# Fitting a minibinder to a spider prokineticin domain

An arginine sits in a loop of the target, a prokineticin domain-containing protein from orb-weaver spiders (Araneidae), offering a charged tip for hydrogen bonds and a long stem to lean on. Nearby strands display tyrosines, a leucine and an isoleucine.

The target: MKYFLVLVLCLFLVKEGTAKCCDGPEDCGPGECCTSKGKYGWCEKFSEKDEECARGVLSSGLYPNRCPCVEGFECKPTKEYYYKGLAIPTDYKCVN

The starting binder, 83 residues long: GDEEEFEYLIYSPDFPKNYVKLLNEVDKTGDKSKLIKEFSLSKVQRFKKKLKKMIEKNTSYNDIKYFKALHKLFEAQIKVLEQ

A model of the two together, with the target as the first chain:
Amino acid sequence: MKYFLVLVLCLFLVKEGTAKCCDGPEDCGPGECCTSKGKYGWCEKFSEKDEECARGVLSSGLYPNRCPCVEGFECKPTKEYYYKGLAIPTDYKCVN
Amino acid sequence: GDEEEFEYLIYSPDFPKNYVKLLNEVDKTGDKSKLIKEFSLSKVQRFKKKLKKMIEKNTSYNDIKYFKALHKLFEAQIKVLEQ
Repeated sequence: MKYFLVLVLCLFLVKEGTAKCCDGPEDCGPGECCTSKGKYGWCEKFSEKDEECARGVLSSGLYPNRCPCVEGFECKPTKEYYYKGLAIPTDYKCVN
Repeated sequence: GDEEEFEYLIYSPDFPKNYVKLLNEVDKTGDKSKLIKEFSLSKVQRFKKKLKKMIEKNTSYNDIKYFKALHKLFEAQIKVLEQ
């Protein structure tokens, strides 16, 4: 039942014109990465200027939630939040 | 498991904001209930260990800056939970 539900959700999302399901980068086209939002991955385009981007890569080789930046841009924090004077970098976006 | 949860947590876009807000709220109100529910003492100690290993192996400036800041937040949370 669990595998069937996951398969159905993947197929349903593909039918709606969303990103292709993936288990690794080889399942995605050029200019795409395999993102993970939990149990399964989605092919998404590399992040562009001012878009959110991945801070790192999971040990599985998938990217959490967002892709890395297109060539020419770096994924950098754009805001800081503070806890007792400690600056916490946040809101990572593609900048040049 | 813990490994999978840890990786998805630390890389979630909203986690650092929500975590800082939660810690500041606990400091203002003294109500640790949400914090304990999300992160037991043993869980945050395990996450802190994993994070230190990632810091030792990571060479990217942006990851290192974030990981070091997060490590300090986990230390602060342990202190709050041990009160």

Every structure and binding effect here comes from computation rather than measurement. Each mutant is built on and compared with the working design, the best binder so far, and its changes are dropped unless it does better.

## Along the target's arginine loop

What happens with P16Q and D63N? Binder P16, in helix 2, grazes target R55, I88, P89 and T90, while loop residue D63 grazes that same arginine. The mutant underperforms in silico. Q16 settles against target I88 and T90 and hydrogen-bonds to the P89 backbone, so contacts don't explain the result. Proline's rigidity may matter more.

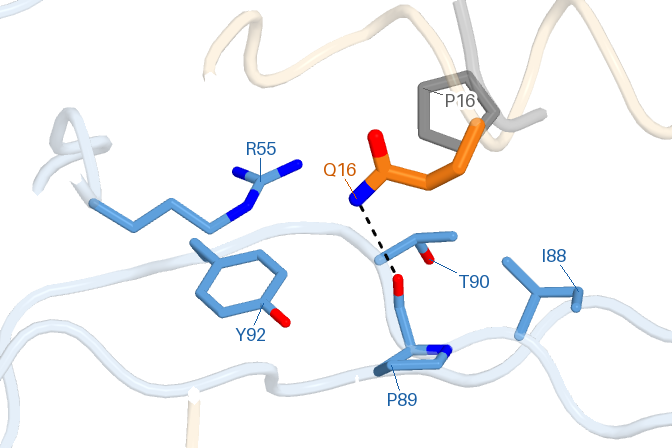
P16Q, with the old side chain gray, the new one orange, and target R55, I88, P89 and T90 blue. Dashes in these pictures mark polar contacts in a single prediction; the text goes by what most predictions agree on, which may be fewer bonds.

How about Y8D and V80I? Binder Y8, in helix 1, rests on target L58, and V80, in helix 5, brushes target Y83. The predicted effect is positive, and both changes enter the working design. D8 finds no lasting partner and I80 still only brushes the tyrosine, leaving the gain without a clear explanation.

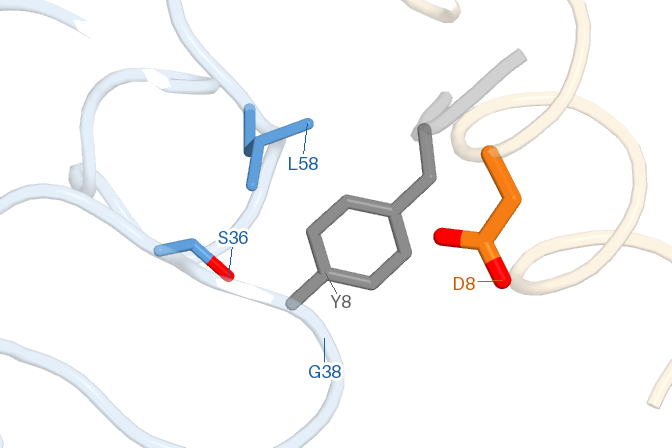
Y8D beside target S36, G38 and L58.

Can two tyrosines become branched aliphatics, Y11V and Y61I? Binder Y11, in helix 1, covers target G56, L58 and P64, while loop residue Y61 skims target V57. The pair is predicted to be damaging. V11 no longer reaches target P64 and I61 makes no stable contact, suggesting that these side chains are too short.

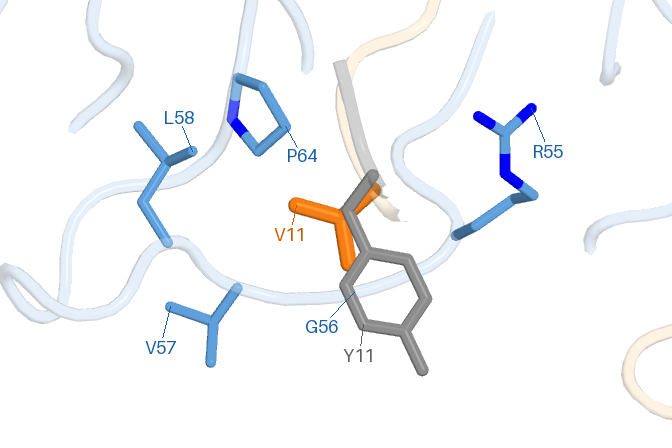
Y11V near target G56, L58 and P64, with the old binder laid onto the new pose.

What do Y11F and L73Y do? Binder Y11 lies on target G56, L58 and P64, and L73, in helix 5, on target Y83, L86 and I88. This mutant outperforms by a wide margin in silico and becomes the working design. F11 keeps its neighbors, adding target V57 and a backbone hydrogen bond to target N65. Y73 preserves the leucine's packing and hydrogen-bonds to the backbones of target Y83 and L86. A hydroxyl may be more useful at 73 than at 11, though either change could carry the gain.

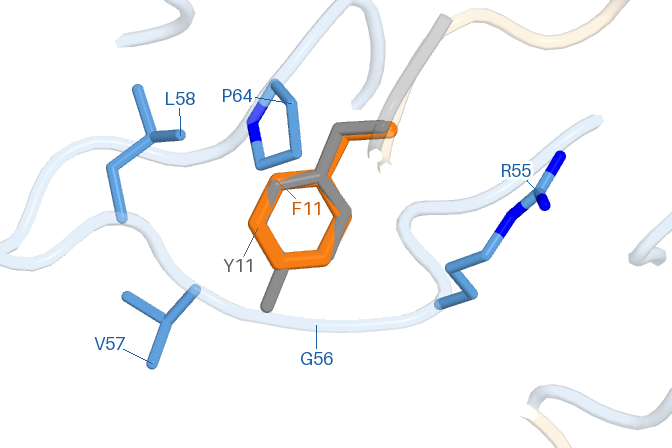
Y11F against target G56, V57, L58 and P64.

## Between the loop and the strands

What follows from N24K, D27E and Y66R? In helix 2, binder N24 and D27 touch target Y83, with D27 also hydrogen-bonding to it and forming a salt bridge with target K84. Binder Y66, in helix 5, hydrogen-bonds to target R55 and lies against R55, I88 and P89. The predicted effect is strongly negative. No reliable binding geometry emerges, so contacts can't be read, but placing R66 beside the target's arginine could cause repulsion.

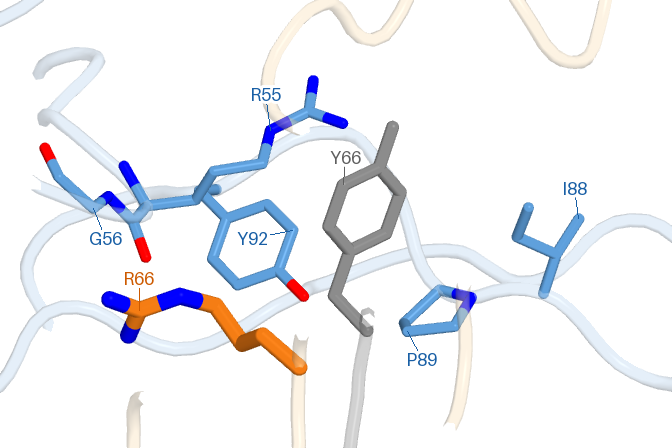
Y66R near target R55, I88 and P89, with the mutant laid onto the earlier design's pose.

How do P16E and I80L fare? Binder P16 now sits on target I88 and T90, and I80 just reaches target Y83. The combination underperforms in silico. E16 keeps that packing, hydrogen-bonds to target T90 and forms a salt bridge with target R55, while L80 stays marginal. The new bonds don't account for the drop, which might reflect the cost of stripping water from a charge or of losing proline's stiffness.

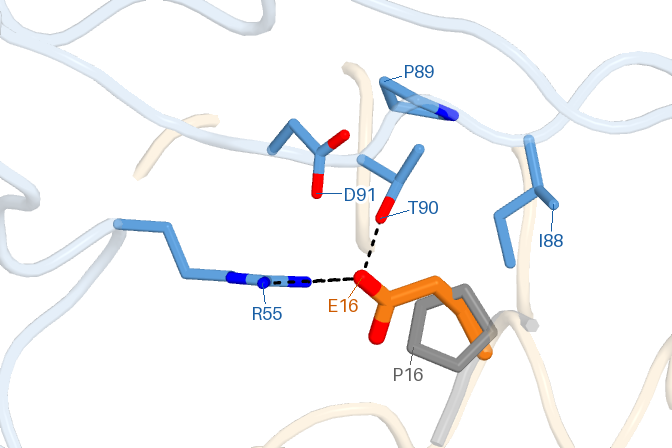
P16E among target R55, I88, T90 and D91.

What if helix 1 takes E7M and F11T? Binder E7 leans on target L58 and hydrogen-bonds to the side chain and backbone of S59, while F11 spans target G56, V57, L58 and P64. The pair is predicted to be very damaging. M7 only grazes target L58, and T11 retains just target P64. Methionine cannot replace a carboxylate's hydrogen bonds, and threonine, like valine, probably covers too little of the loop.

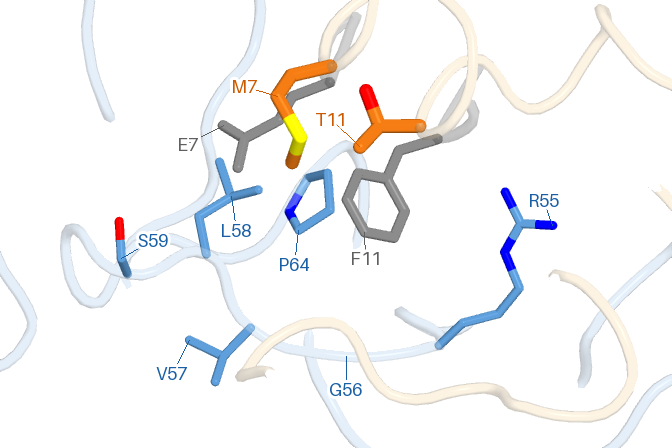
F11T and E7M along target G56, L58, S59 and P64.

And Y66N with A69L, both in helix 5? Binder Y66 bridges target R55, I88 and P89, and A69 tucks against that isoleucine. The mutant underperforms badly in silico, and its placement on the target is uncertain. Plausibly, asparagine leaves a gap where the ring was, while leucine crowds a space suited to a methyl group.

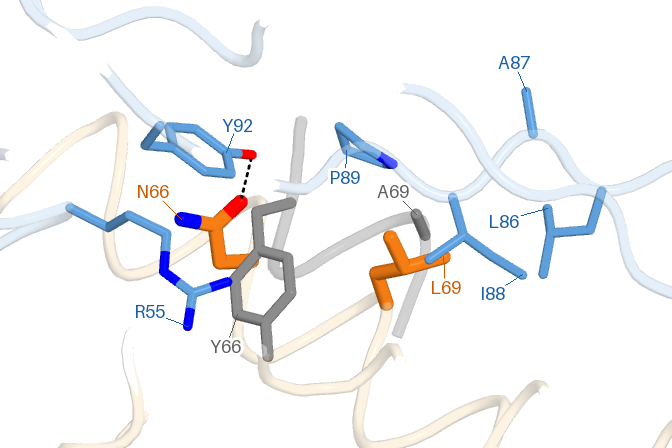
Y66N and A69L facing target R55, L86, I88 and P89.

Do different rings, Y61H and Y73W, suit the site? Binder Y61 now lies across target A54, G56, Y63 and P68, hydrogen-bonding to the A54 backbone. Binder Y73 bonds to the backbones of target Y83 and L86. The predicted effect is sharply negative. H61 instead touches target V57 and bonds to target Y63, while W73 spreads onto target Y81 and Y82. Neither keeps its bonds to the target backbone, which broader packing apparently cannot replace.

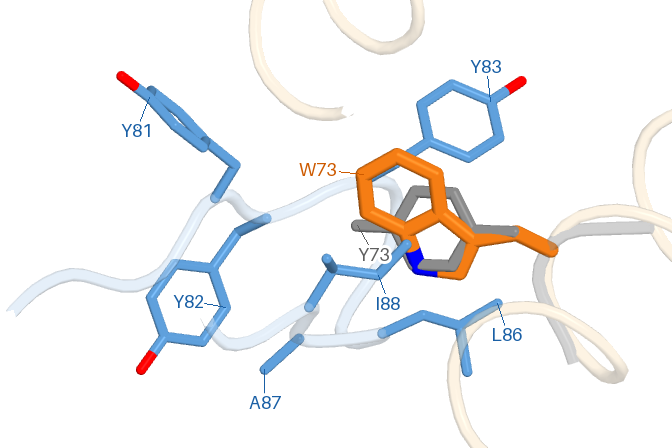
Y73W beside target Y81, Y82, Y83, L86 and I88.

What about N62T with the reversal Y73L? Binder loop residue N62 hydrogen-bonds to the backbone of target V57, as Y73 does to those of target Y83 and L86. This is predicted to be damaging. T62 merely skims target R55 and G56, and L73 keeps the hydrophobic contacts alone. Again, lost bonds to the target backbone are the likely cause.

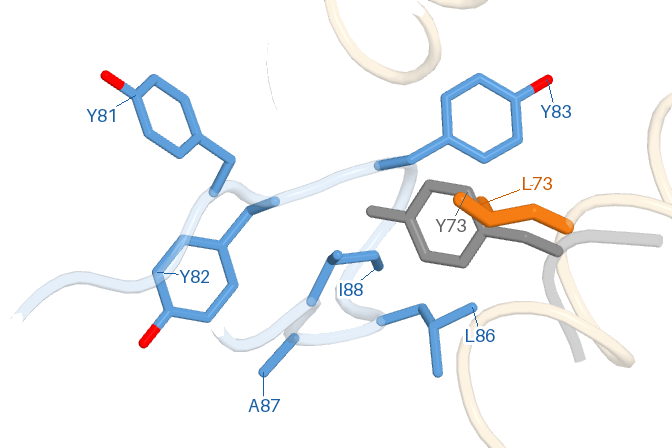
Y73L against target Y83, L86 and I88.

How does helix 5 respond to Y66W and A69S? Both old residues touch target I88, and Y66 also holds target R55 and P89. In silico, the mutant underperforms heavily. W66 stays on target I88 and P89 but releases R55, and S69 leaves the isoleucine. Binder N62 and D63 also lose their bonds to the target loop. Tyrosine may help tie loop and strand together, and polar serine is probably a poor partner for isoleucine.

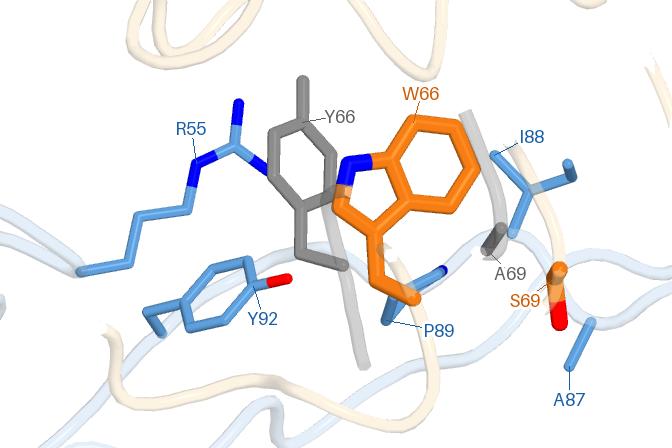
Y66W and A69S near target R55, A87, I88 and P89.

## Around the binder's first two helices

What comes of S12D and P16A? Binder loop residue S12 lightly touches target R55 and N65, and P16 rests on target I88 and T90. The predicted effect is large and negative. D12 only grazes the arginine, A16 loses target T90, and binder F11 loses its backbone bond to target N65. The changes may reshape the turn between the two helices.

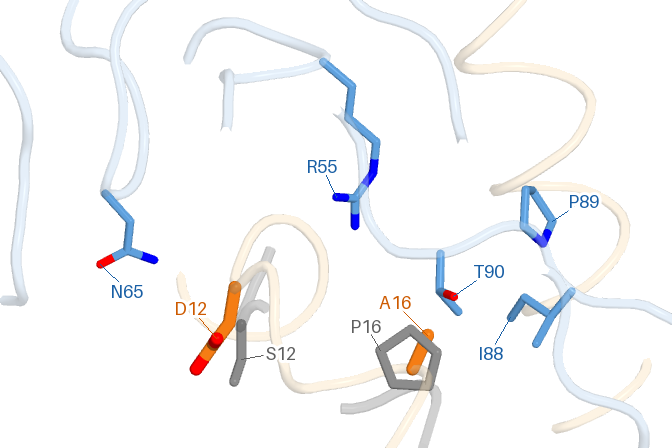
P16A and S12D with target R55, N65, I88 and T90.

Where do S12N, L23Y and I80V lead? Binder S12 skims target R55 and N65, while target Y83 meets binder L23, in helix 2, firmly and I80 faintly. The trio is predicted to be highly damaging. N12 and Y23 keep the same partners and V80 loses contact, but binder Y73 also gives up its hydrogen bonds. Perhaps the bulkier Y23 shifts the target strand, although no change is tested alone.

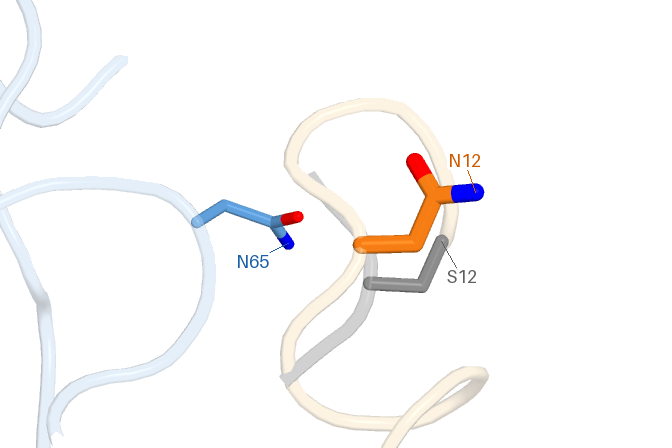
S12N next to target N65.

Do E4L, D8R and F67L make a difference? None of the old residues, the first two in helix 1 and the last in helix 5, touches the target consistently. The set is predicted to be advantageous, and all three join the working design. R8 lies against target L58, L4 brushes target L58, S59 and S60, and L67 stays off the interface. Better coverage of the target leucine may help, though contacts elsewhere shift too.

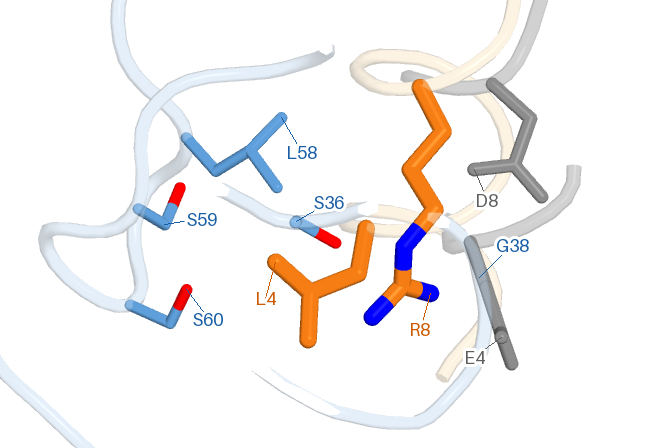
D8R and E4L near target L58, S59 and S60.

What is the effect of F11Y, N24E and Y61F? Binder F11 now covers target R55, G56 and P64, while N24 and Y61 hydrogen-bond to the backbones of target Y82 and A54, respectively. The mutant underperforms severely in silico. Y11 adds target L58, E24 trades its bond for contact with target Y83, and F61 has no lasting partner. That suggests the Y61 hydroxyl anchors its ring, though the other changes may share the blame.

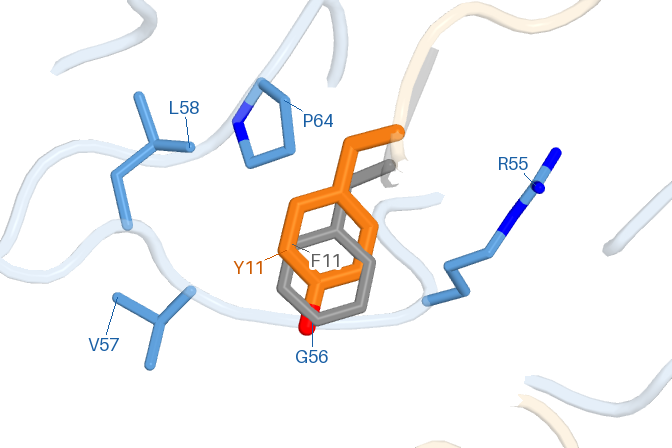
F11Y over target R55, G56, L58 and P64.

Can isoleucine serve in P16I, V20I and Y61I? Binder P16 contacts target R55, I88 and T90, V20 in helix 2 meets target Y81, and Y61 spans target A54, G56, V57, Y63 and P68. The predicted effect is strongly negative. I16 touches target Y81 and I88, I20 keeps its partner, and I61 retains only target G56 and V57. Binder I10, S12 and Y66 lose hydrogen bonds to target R55, so a looser hold on that loop is the likely cost.

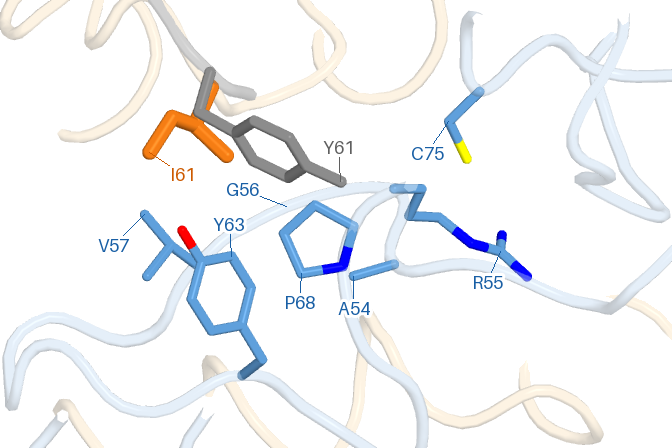
Y61I among target A54, G56, V57, Y63 and P68.

## The whole interface

The best design carries E4L, Y8R (by way of D8), Y11F, F67L, L73Y and V80I. It far outperforms the start in silico, and its interface is predicted with confidence.

Its sequence: GDELEFERLIFSPDFPKNYVKLLNEVDKTGDKSKLIKEFSLSKVQRFKKKLKKMIEKNTSYNDIKYLKALHKYFEAQIKILEQ

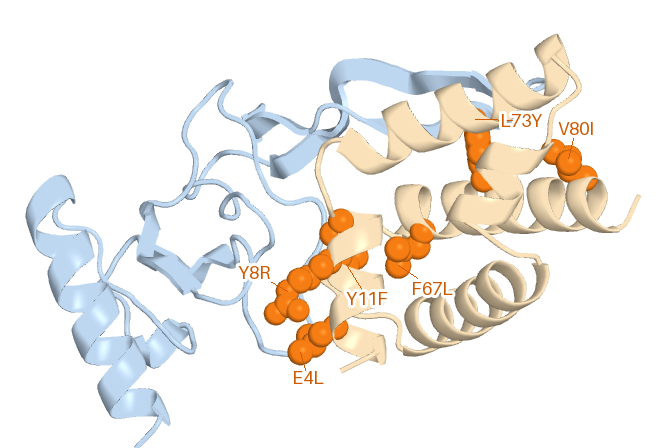
The final complex, with the target pale blue, the binder pale orange and side chains that differ from the start as orange spheres.

Because changes always came in groups, preferences at single positions are inferences. On the target's arginine loop, the predictions favor a phenylalanine at binder position 11, a tyrosine at 61 that both packs and hydrogen-bonds, and polar partners like binder E7 and N62. Between target R55 and I88, they favor a rigid proline at 16 and a tyrosine at 66, with small residues at 12 and 69. Around target Y83, they favor a tyrosine at 73 that reaches the target backbone, supported by binder L23, N24, D27 and I80.

The predictions argue against short side chains at binder position 11, replacing P16 even to gain polar contacts, and exchanging the tyrosines at 61, 66 and 73, even for other rings. Overall, they favor side chains that cover the target's hydrophobic surface while hydrogen-bonding to its exposed backbone.